A helical surface that mixes hydrophobic side chains with acids and amides sets a binder two tasks: to cover the nonpolar patches, and to offer hydrogen bonds to any polar groups it shields from water. Here the surface belongs to a bacteriocin immunity protein from Leuconostoc, possibly one domain of it, and the binder is a nanobody. All structures and outcomes below are computed, so experiments might show something different.

Target sequence: MKKEKNNFAELLQHLSLNDEEQVFVNIAIHQLIDEKEREDLVIRSLIGNFRPLALQQKLSPQGLQFFTELVKPNFKDDISLWLPFWLGTIH

Starting nanobody: EVQLLESGGGEVQPGGSLRLSCAASGFTLSSYVMSWYRQAPGKQREWVSIISSLGNTAYAESVKGRFTISRDNAKNTLYLQMSSLRAEDTAVYYCARNRKGGGYTRLEDGIDYWGQGTLVTVKP

Folding the sequences together gives this model.
Amino acid sequence: MKKEKNNFAELLQHLSLNDEEQVFVNIAIHQLIDEKEREDLVIRSLIGNFRPLALQQKLSPQGLQFFTELVKPNFKDDISLWLPFWLGTIH
Amino acid sequence: EVQLLESGGGEVQPGGSLRLSCAASGFTLSSYVMSWYRQAPGKQREWVSIISSLGNTAYAESVKGRFTISRDNAKNTLYLQMSSLRAEDTAVYYCARNRKGGGYTRLEDGIDYWGQGTLVTVKP
Repeated sequence: MKKEKNNFAELLQHLSLNDEEQVFVNIAIHQLIDEKEREDLVIRSLIGNFRPLALQQKLSPQGLQFFTELVKPNFKDDISLWLPFWLGTIH
Repeated sequence: EVQLLESGGGEVQPGGSLRLSCAASGFTLSSYVMSWYRQAPGKQREWVSIISSLGNTAYAESVKGRFTISRDNAKNTLYLQMSSLRAEDTAVYYCARNRKGGGYTRLEDGIDYWGQGTLVTVKP
């Protein structure tokens, strides 16, 4: 029996990240996959971890792009719309 | 030489508190992402808490609201304040330094140096 696909976890696994970003994204993946936490709670936690990096200008270019989308109120509803973009433009 | 030395472990009653310390040498602690892990007998080592070089923290769900990670940069020392301790918190606690660079997805794969551990026993 195959596991149900998780678009948010898949997006997280394909980000090109710096050291700090990688750690927080891997915590989010752990929360989603191993702890089976709700996506909205994981998103809030990830925003809280990324916001100080943004304020100190420590986000990578892709990390900043990701954070900008993450804070939008409809991010969860929009994942499936822009996931192919992230997968197709990893360069 | 990078070294991490944990201390502060011991026996405690349920509901009690302990503070673990991790003295770092051979590097500047505040330049790295630092974490605590724990391993109960017969179980896999599990992530407990992390503090970024910028001071941001995160916690495993099982310890949220009970444990607080912090650091003292002047003493080059990492701390884990544990409160409301439970029997399931019994484990060897490890201080760990996250390596620089990406290219991993599992939390433990990000660790380049481990301490020797300090035992915490919460009596049943």

Residues are numbered sequentially along each chain, without an antibody numbering scheme. Each round mutates the running best, which at first is the starting nanobody.

## Round 1: S52T

What does S52T do in CDR2?

Result: Predicted binding is stronger, and S52T enters the running best. Serine hydrogen-bonds to target E20 and rests against target F24. Threonine keeps both contacts and also packs against E20, while binder T105 gains contact with target I29. The extra methyl group probably improves the fit without giving up the hydroxyl that the acid accepts as a partner.

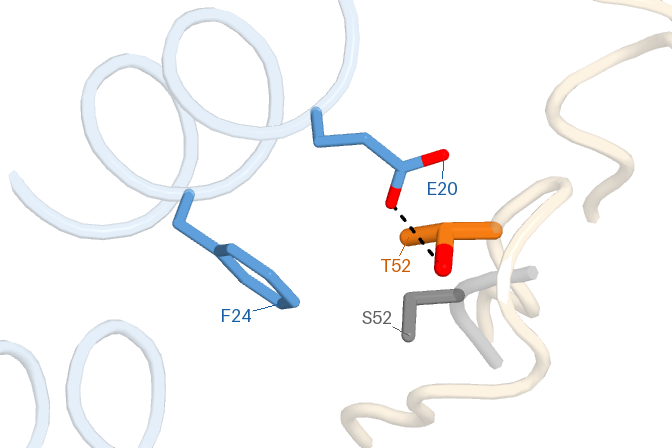
S52T beside target E20 and F24, with the old side chain gray, the new one orange and target residues blue. Here and below, any dashes link polar atoms that lie close in one sampled model; the discussion ignores those that don't recur across predictions.

## Round 2: T52D

How does an acid, T52D, fare at the same position?

Result: It comes out behind in the prediction. Aspartate still touches target F24, but the hydrogen bond to target E20 gives way to two neighboring negative charges, which probably repel. Binder L54 also trades its packing on target E20 for contact with target Q56. T52 stays.

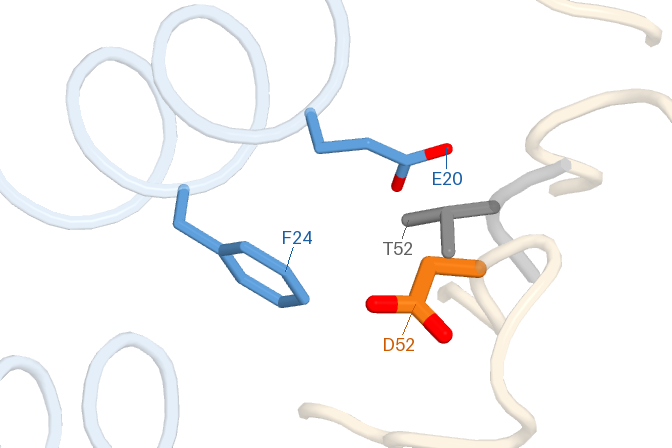
T52D with target E20 and F24.

## Round 3: L107T

What follows from L107T in CDR3?

Result: The modelled interaction gets much weaker, so L107 stays. Leucine lies across target N26, I27 and H30, a span that the shorter, more polar threonine may be unable to cover. The variant cannot be placed reliably on the target, so its own contacts are unknown.

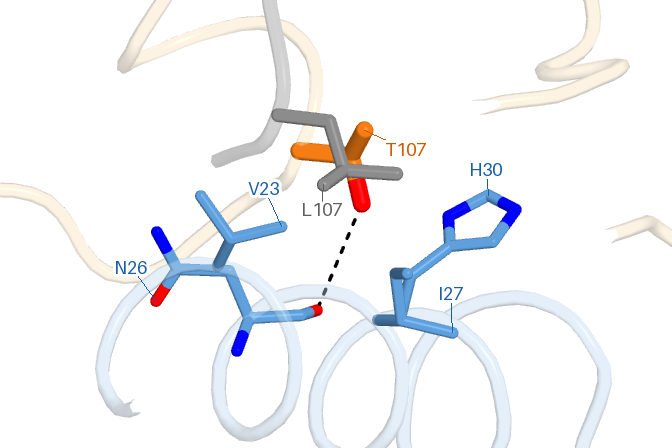
L107T with target V23, N26, I27 and H30.

## Round 4: S53N + N56V

What is the effect of S53N + N56V in CDR2?

Result: The pair is disfavored by the calculation and dropped. Binder S53 hydrogen-bonds to target E20 through both backbone and side chain, whereas asparagine keeps only a side-chain bond. Valine at binder position 56 touches target F24, as asparagine does. The lost backbone bond is a plausible cost, although neither mutation is tested alone.

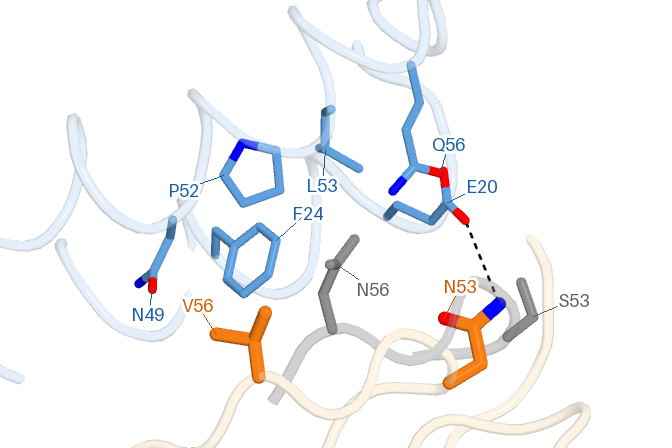
S53N + N56V amid target residues including E20, F24 and Q56.

## Round 5: T105Y

Does an aromatic ring in CDR3, T105Y, change the prediction?

Result: Predicted binding is about the same, and T105 stays. Tyrosine preserves the contact with target I29, packs against target Q13 and hydrogen-bonds to the Q13 backbone. Why these additions bring no clear gain is not evident from the contacts.

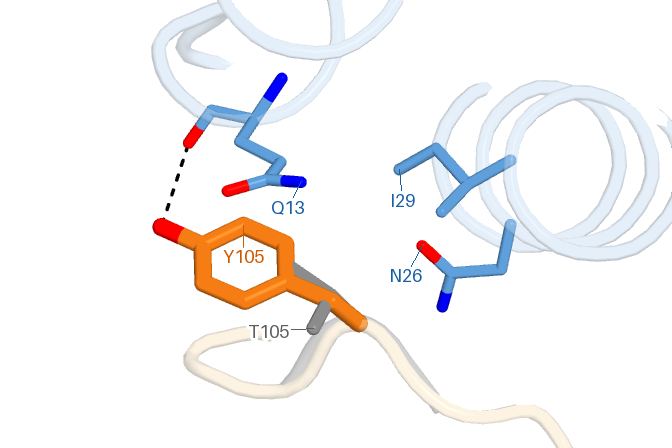
T105Y with target Q13, N26 and I29.

## Round 6: S53N + T105Q

How do two amides, S53N + T105Q, compare with the hydroxyl groups they replace?

Result: The predicted effect is negative, and neither is kept. Binder position 53 again loses its backbone bond to target E20, while Q105 touches target Q13 in place of I29. Two setbacks sharing S53N cast suspicion on it, but the accompanying mutation could contribute each time.

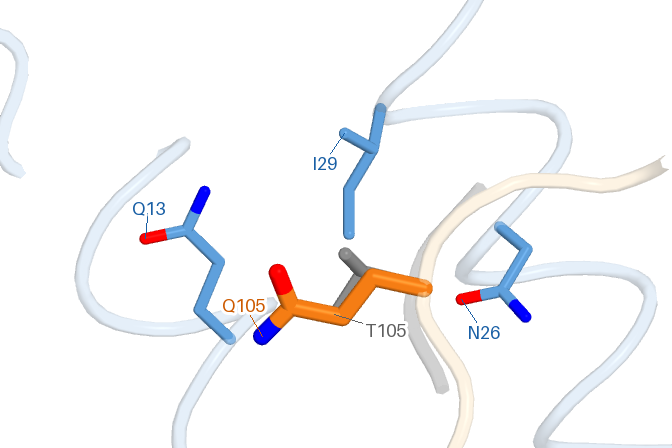
T105Q with target Q13, N26 and I29.

## Round 7: T52Y + L54K

What happens when CDR2 takes T52Y + L54K?

Result: Predicted binding is far weaker, and the pair is discarded. In the running best, T52 and the L54 backbone both hydrogen-bond to target E20, and L54 leans on target K58. Tyrosine may be too bulky here, and lysine may repel K58. With no dependable pose for the variant, both ideas remain conjecture.

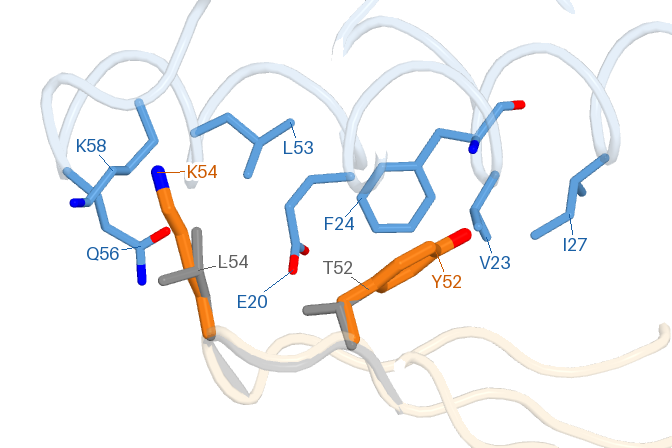
T52Y + L54K laid onto the earlier design's pose, near target E20, F24 and K58.

## Round 8: A58L

What does a larger side chain, A58L, do at the edge of CDR2?

Result: The modelled interaction gets weaker, so A58 remains. Alanine only grazes target F24, I27 and N49, and leucine packs against all three. CDR3 contacts change too: binder K100 gains a salt bridge to target D19, while binder Y104 exchanges backbone bonds to target Q22 and N26 for a side-chain bond to N26. Filling this space may disturb the fit elsewhere.

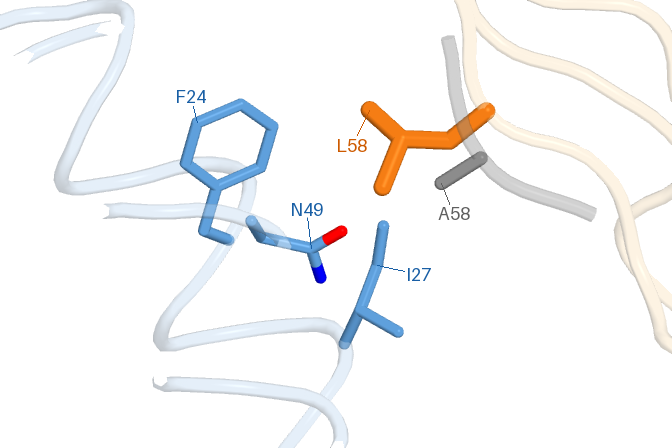
A58L with target F24, I27 and N49.

## Round 9: V33T

How does V33T, which swaps a methyl for a hydroxyl in CDR1, fare?

Result: It comes out ahead in the prediction and joins S52T in the running best. Both side chains pack against target V23. Binder T52 now reaches V23 too, and binder A58 meets target F24. Binder E61 no longer sits near the like charge of target E37, though CDR3 loses backbone bonds to target D19 and Q22. Since the local contact is unchanged, the benefit may come from a small resettling of the interface.

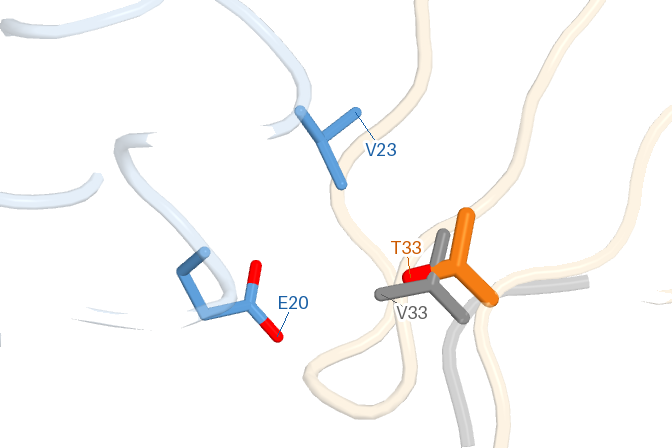
V33T with target E20 and V23.

## Round 10: L54F + G101I

What comes of adding hydrophobic bulk to CDR2 and CDR3 with L54F + G101I?

Result: The calculation strongly disfavors the pair, which is dropped. Phenylalanine keeps leucine's packing against target E20 and K58 but loses the backbone bond to E20. Binder G101 only brushes target D19, and isolatine's place in the loop gives it no lasting partner. The loop may need glycine's flexibility, but this round cannot separate the two mutations.

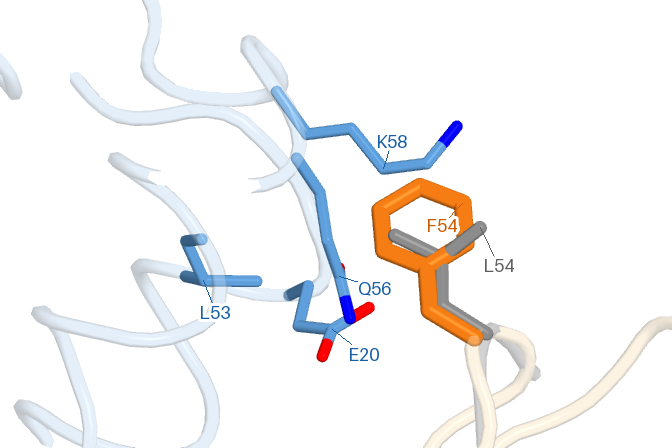
L54F with target E20, L53, Q56 and K58.

## Round 11: G103P + G110A

What is the effect of replacing two CDR3 glycines, G103P + G110A?

Result: The modelled interaction gets stronger, and both mutations are carried forward. Neither glycine has a lasting target contact. Proline now rests on target Q13, while alanine still has no partner. Binder K100 gains packing against target D19, and binder T105 against target I33. Both replacements restrict the backbone and may steady a useful loop shape, though the credit cannot be divided between them.

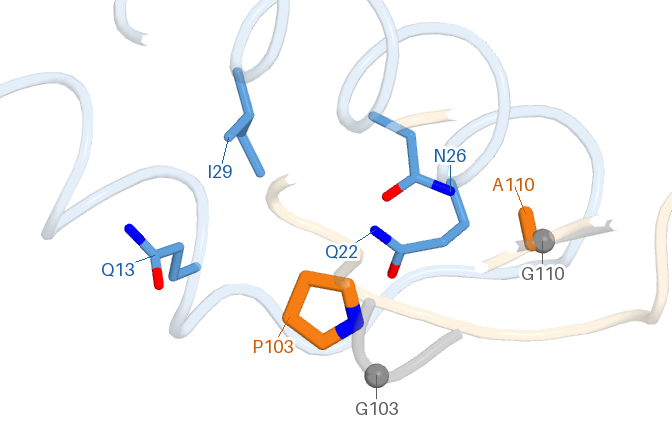
G103P + G110A with target Q13, Q22, N26 and I29.

## Round 12: T52N

How does a neutral amide, T52N, compare with threonine?

Result: It falls far behind in the prediction, and T52 stays. Threonine bonds to target E20 and packs against E20, V23 and F24, whereas asparagine makes only glancing contacts. The backbones of binder S53 and L54 also let go of E20, although the S53 side chain gains a bond to it. Polarity alone seems insufficient: a small hydroxyl side chain probably helps seat the whole turn around the acid.

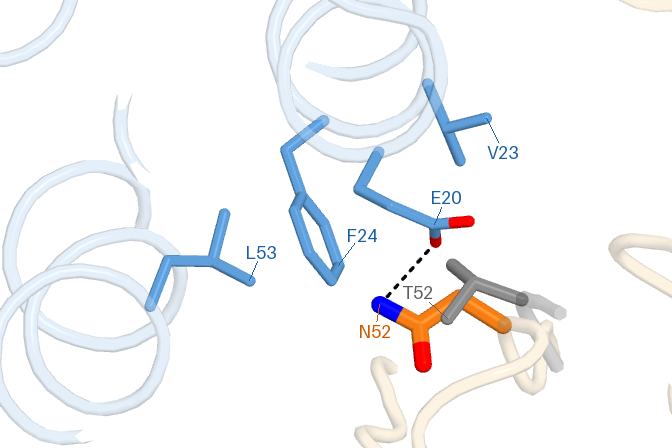
T52N with target E20, V23, F24 and L53.

## Round 13: L54Q + N56L

What happens when L54Q + N56L reverses the polar and nonpolar character of two CDR2 positions?

Result: Predicted binding is weaker, and the running best stands. Glutamine retains leucine's contacts and adds a hydrogen bond to target K58. Binder L56 keeps target F24 and reaches target P52 and L53, but lacks asparagine's bond to target Q56. Binder A58 also loses its packing on F24. These losses may outweigh the additions, with neither mutation singled out.

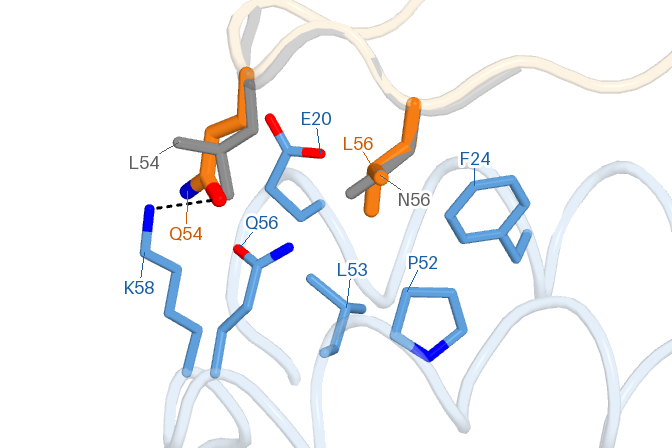
L54Q + N56L with target E20, F24, P52, L53, Q56 and K58.

## Round 14: Y104M

What does a flexible side chain, Y104M, do in CDR3?

Result: The predicted effect is negative, so Y104 is retained. Tyrosine packs against target N26 and bonds to it through the backbone. Methionine instead lies among target L15, L17, Q22, V25 and I29, while binder K100 and P103 lose their packing on target D19 and Q13, respectively. Reaching this largely hydrophobic patch appears to rearrange the loop, at a cost that new backbone bonds do not repay.

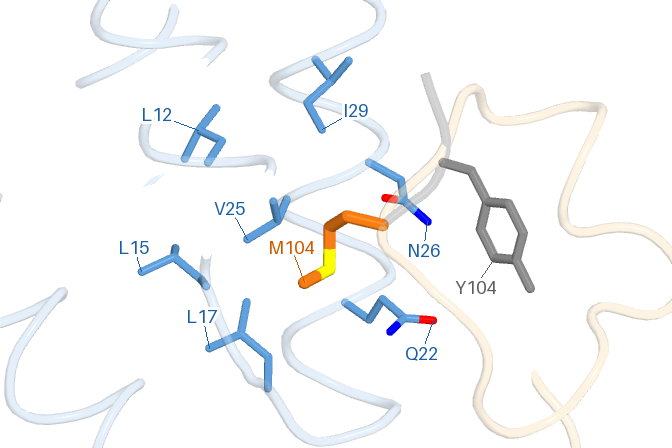
Y104M with the old binder laid onto the new pose, near target L15, L17, Q22, V25, N26 and I29.

## Round 15: T105W + L107V

How does CDR3 respond to T105W + L107V, one side chain larger and one smaller?

Result: The modelled interaction gets far weaker, and neither mutation is kept. Tryptophan adds target A9 and Q13 to threonine's contacts, but valine holds only target H30, giving up N26 and I27. In CDR2, binder S53 loses its backbone bond to target E20. Together with L107T, this suggests that leucine's reach matters, although tryptophan may share the blame.

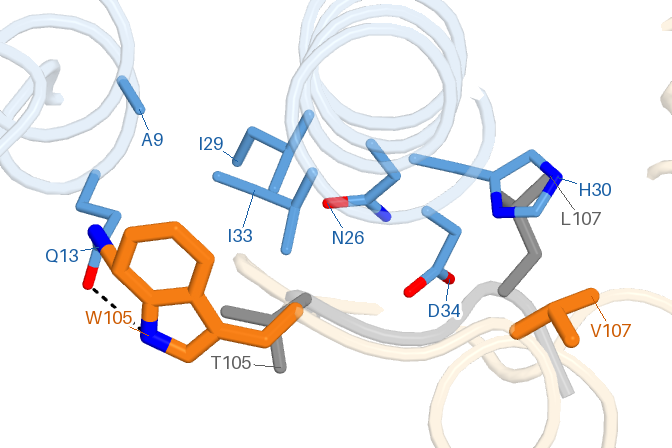
T105W + L107V amid target residues including Q13, N26, I29 and H30.

## Round 16: L54F

What does L54F do by itself?

Result: It is disfavored by the calculation, and L54 stays. Phenylalanine keeps the backbone bond to target E20 and the packing against E20 and K58, so the contacts do not explain the decline. The larger drop in round 10 hints at an added cost from G101I, though the running best has changed since then.

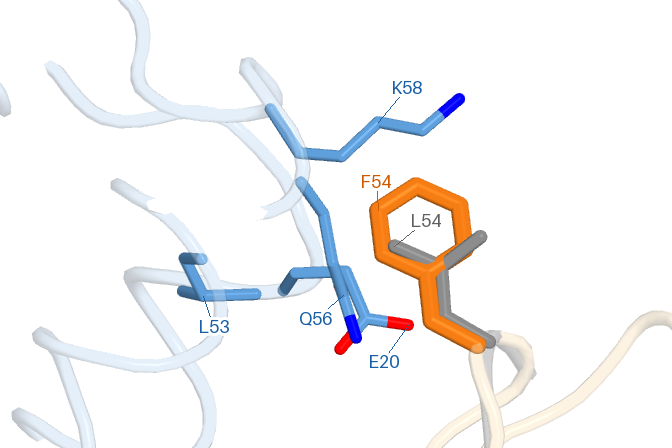
L54F beside target E20, L53, Q56 and K58.

## Round 17: P103V

What changes with P103V in CDR3?

Result: The prediction is essentially level, and P103 remains. Valine touches target Q13 just as proline does. Binder G101 and G102 gain backbone bonds to target D19 and N26, respectively, while binder K100 loses its packing on D19. The proline ring thus seems dispensable if another compact nonpolar residue takes its place.

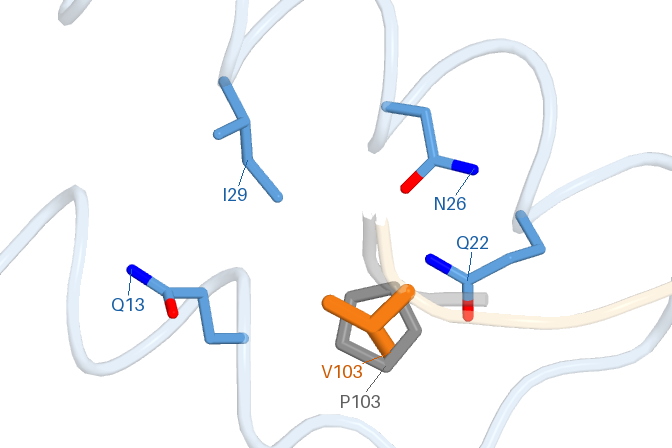
P103V with target Q13, Q22, N26 and I29.

## Round 18: T52I + L54N

How does T52I + L54N fare in CDR2?

Result: Predicted binding is much weaker, and the pair is dropped. Isoleucine lacks the hydroxyl that bonds to target E20, and asparagine offers less nonpolar surface than leucine to target E20 and K58. Either could matter, but the variant's placement is too uncertain to show new contacts.

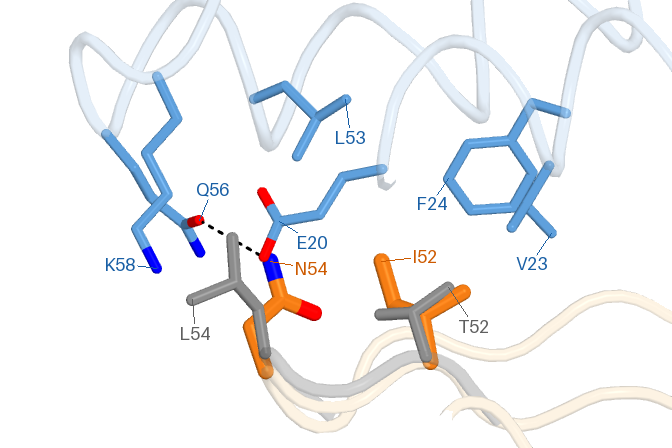
T52I + L54N amid target residues including E20, V23, F24 and K58.

## The best design and what the target wants

The overall best carries V33T + S52T + G103P + G110A. It comes out far ahead of the start in the prediction, and its interface is modelled with moderate confidence.

Final nanobody: EVQLLESGGGEVQPGGSLRLSCAASGFTLSSYTMSWYRQAPGKQREWVSIITSLGNTAYAESVKGRFTISRDNAKNTLYLQMSSLRAEDTAVYYCARNRKGGPYTRLEDAIDYWGQGTLVTVKP

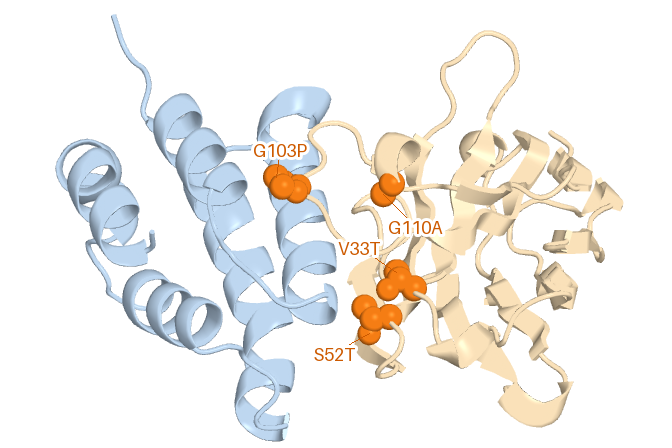
The whole final complex, with the target pale blue, the binder pale orange and side chains that differ from the start as orange spheres.

The predictions favor a CDR2 turn that surrounds target E20 with hydrogen bonds, from the hydroxyl of binder T52 and the backbones of S53 and L54. Threonine is the best residue tried at 52, where it also packs against target V23 and F24. Binder T33, W47, I50, N56 and a small A58 help cover the hydrophobic strip of target V23, F24 and I27. Threonine is preferred to valine at binder position 33, and leucine to phenylalanine at 54.

In CDR3, the predictions favor L107 spanning target N26, I27 and H30, Y104 against N26, and the pair P103 and A110. There is some latitude, since valine serves about equally at binder position 103, as does tyrosine at 105.

The calculations argue against an acid or amide at binder position 52, a shorter side chain at 107, leucine at 58 and methionine at 104. Combinations that put a larger hydrophobic residue at 52 or break backbone bonds to target E20 are also disfavored. Extra contact at one position is an unreliable guide to predicted binding, so judge each mutation also by what happens to the bonds around target E20 and the packing along its helix.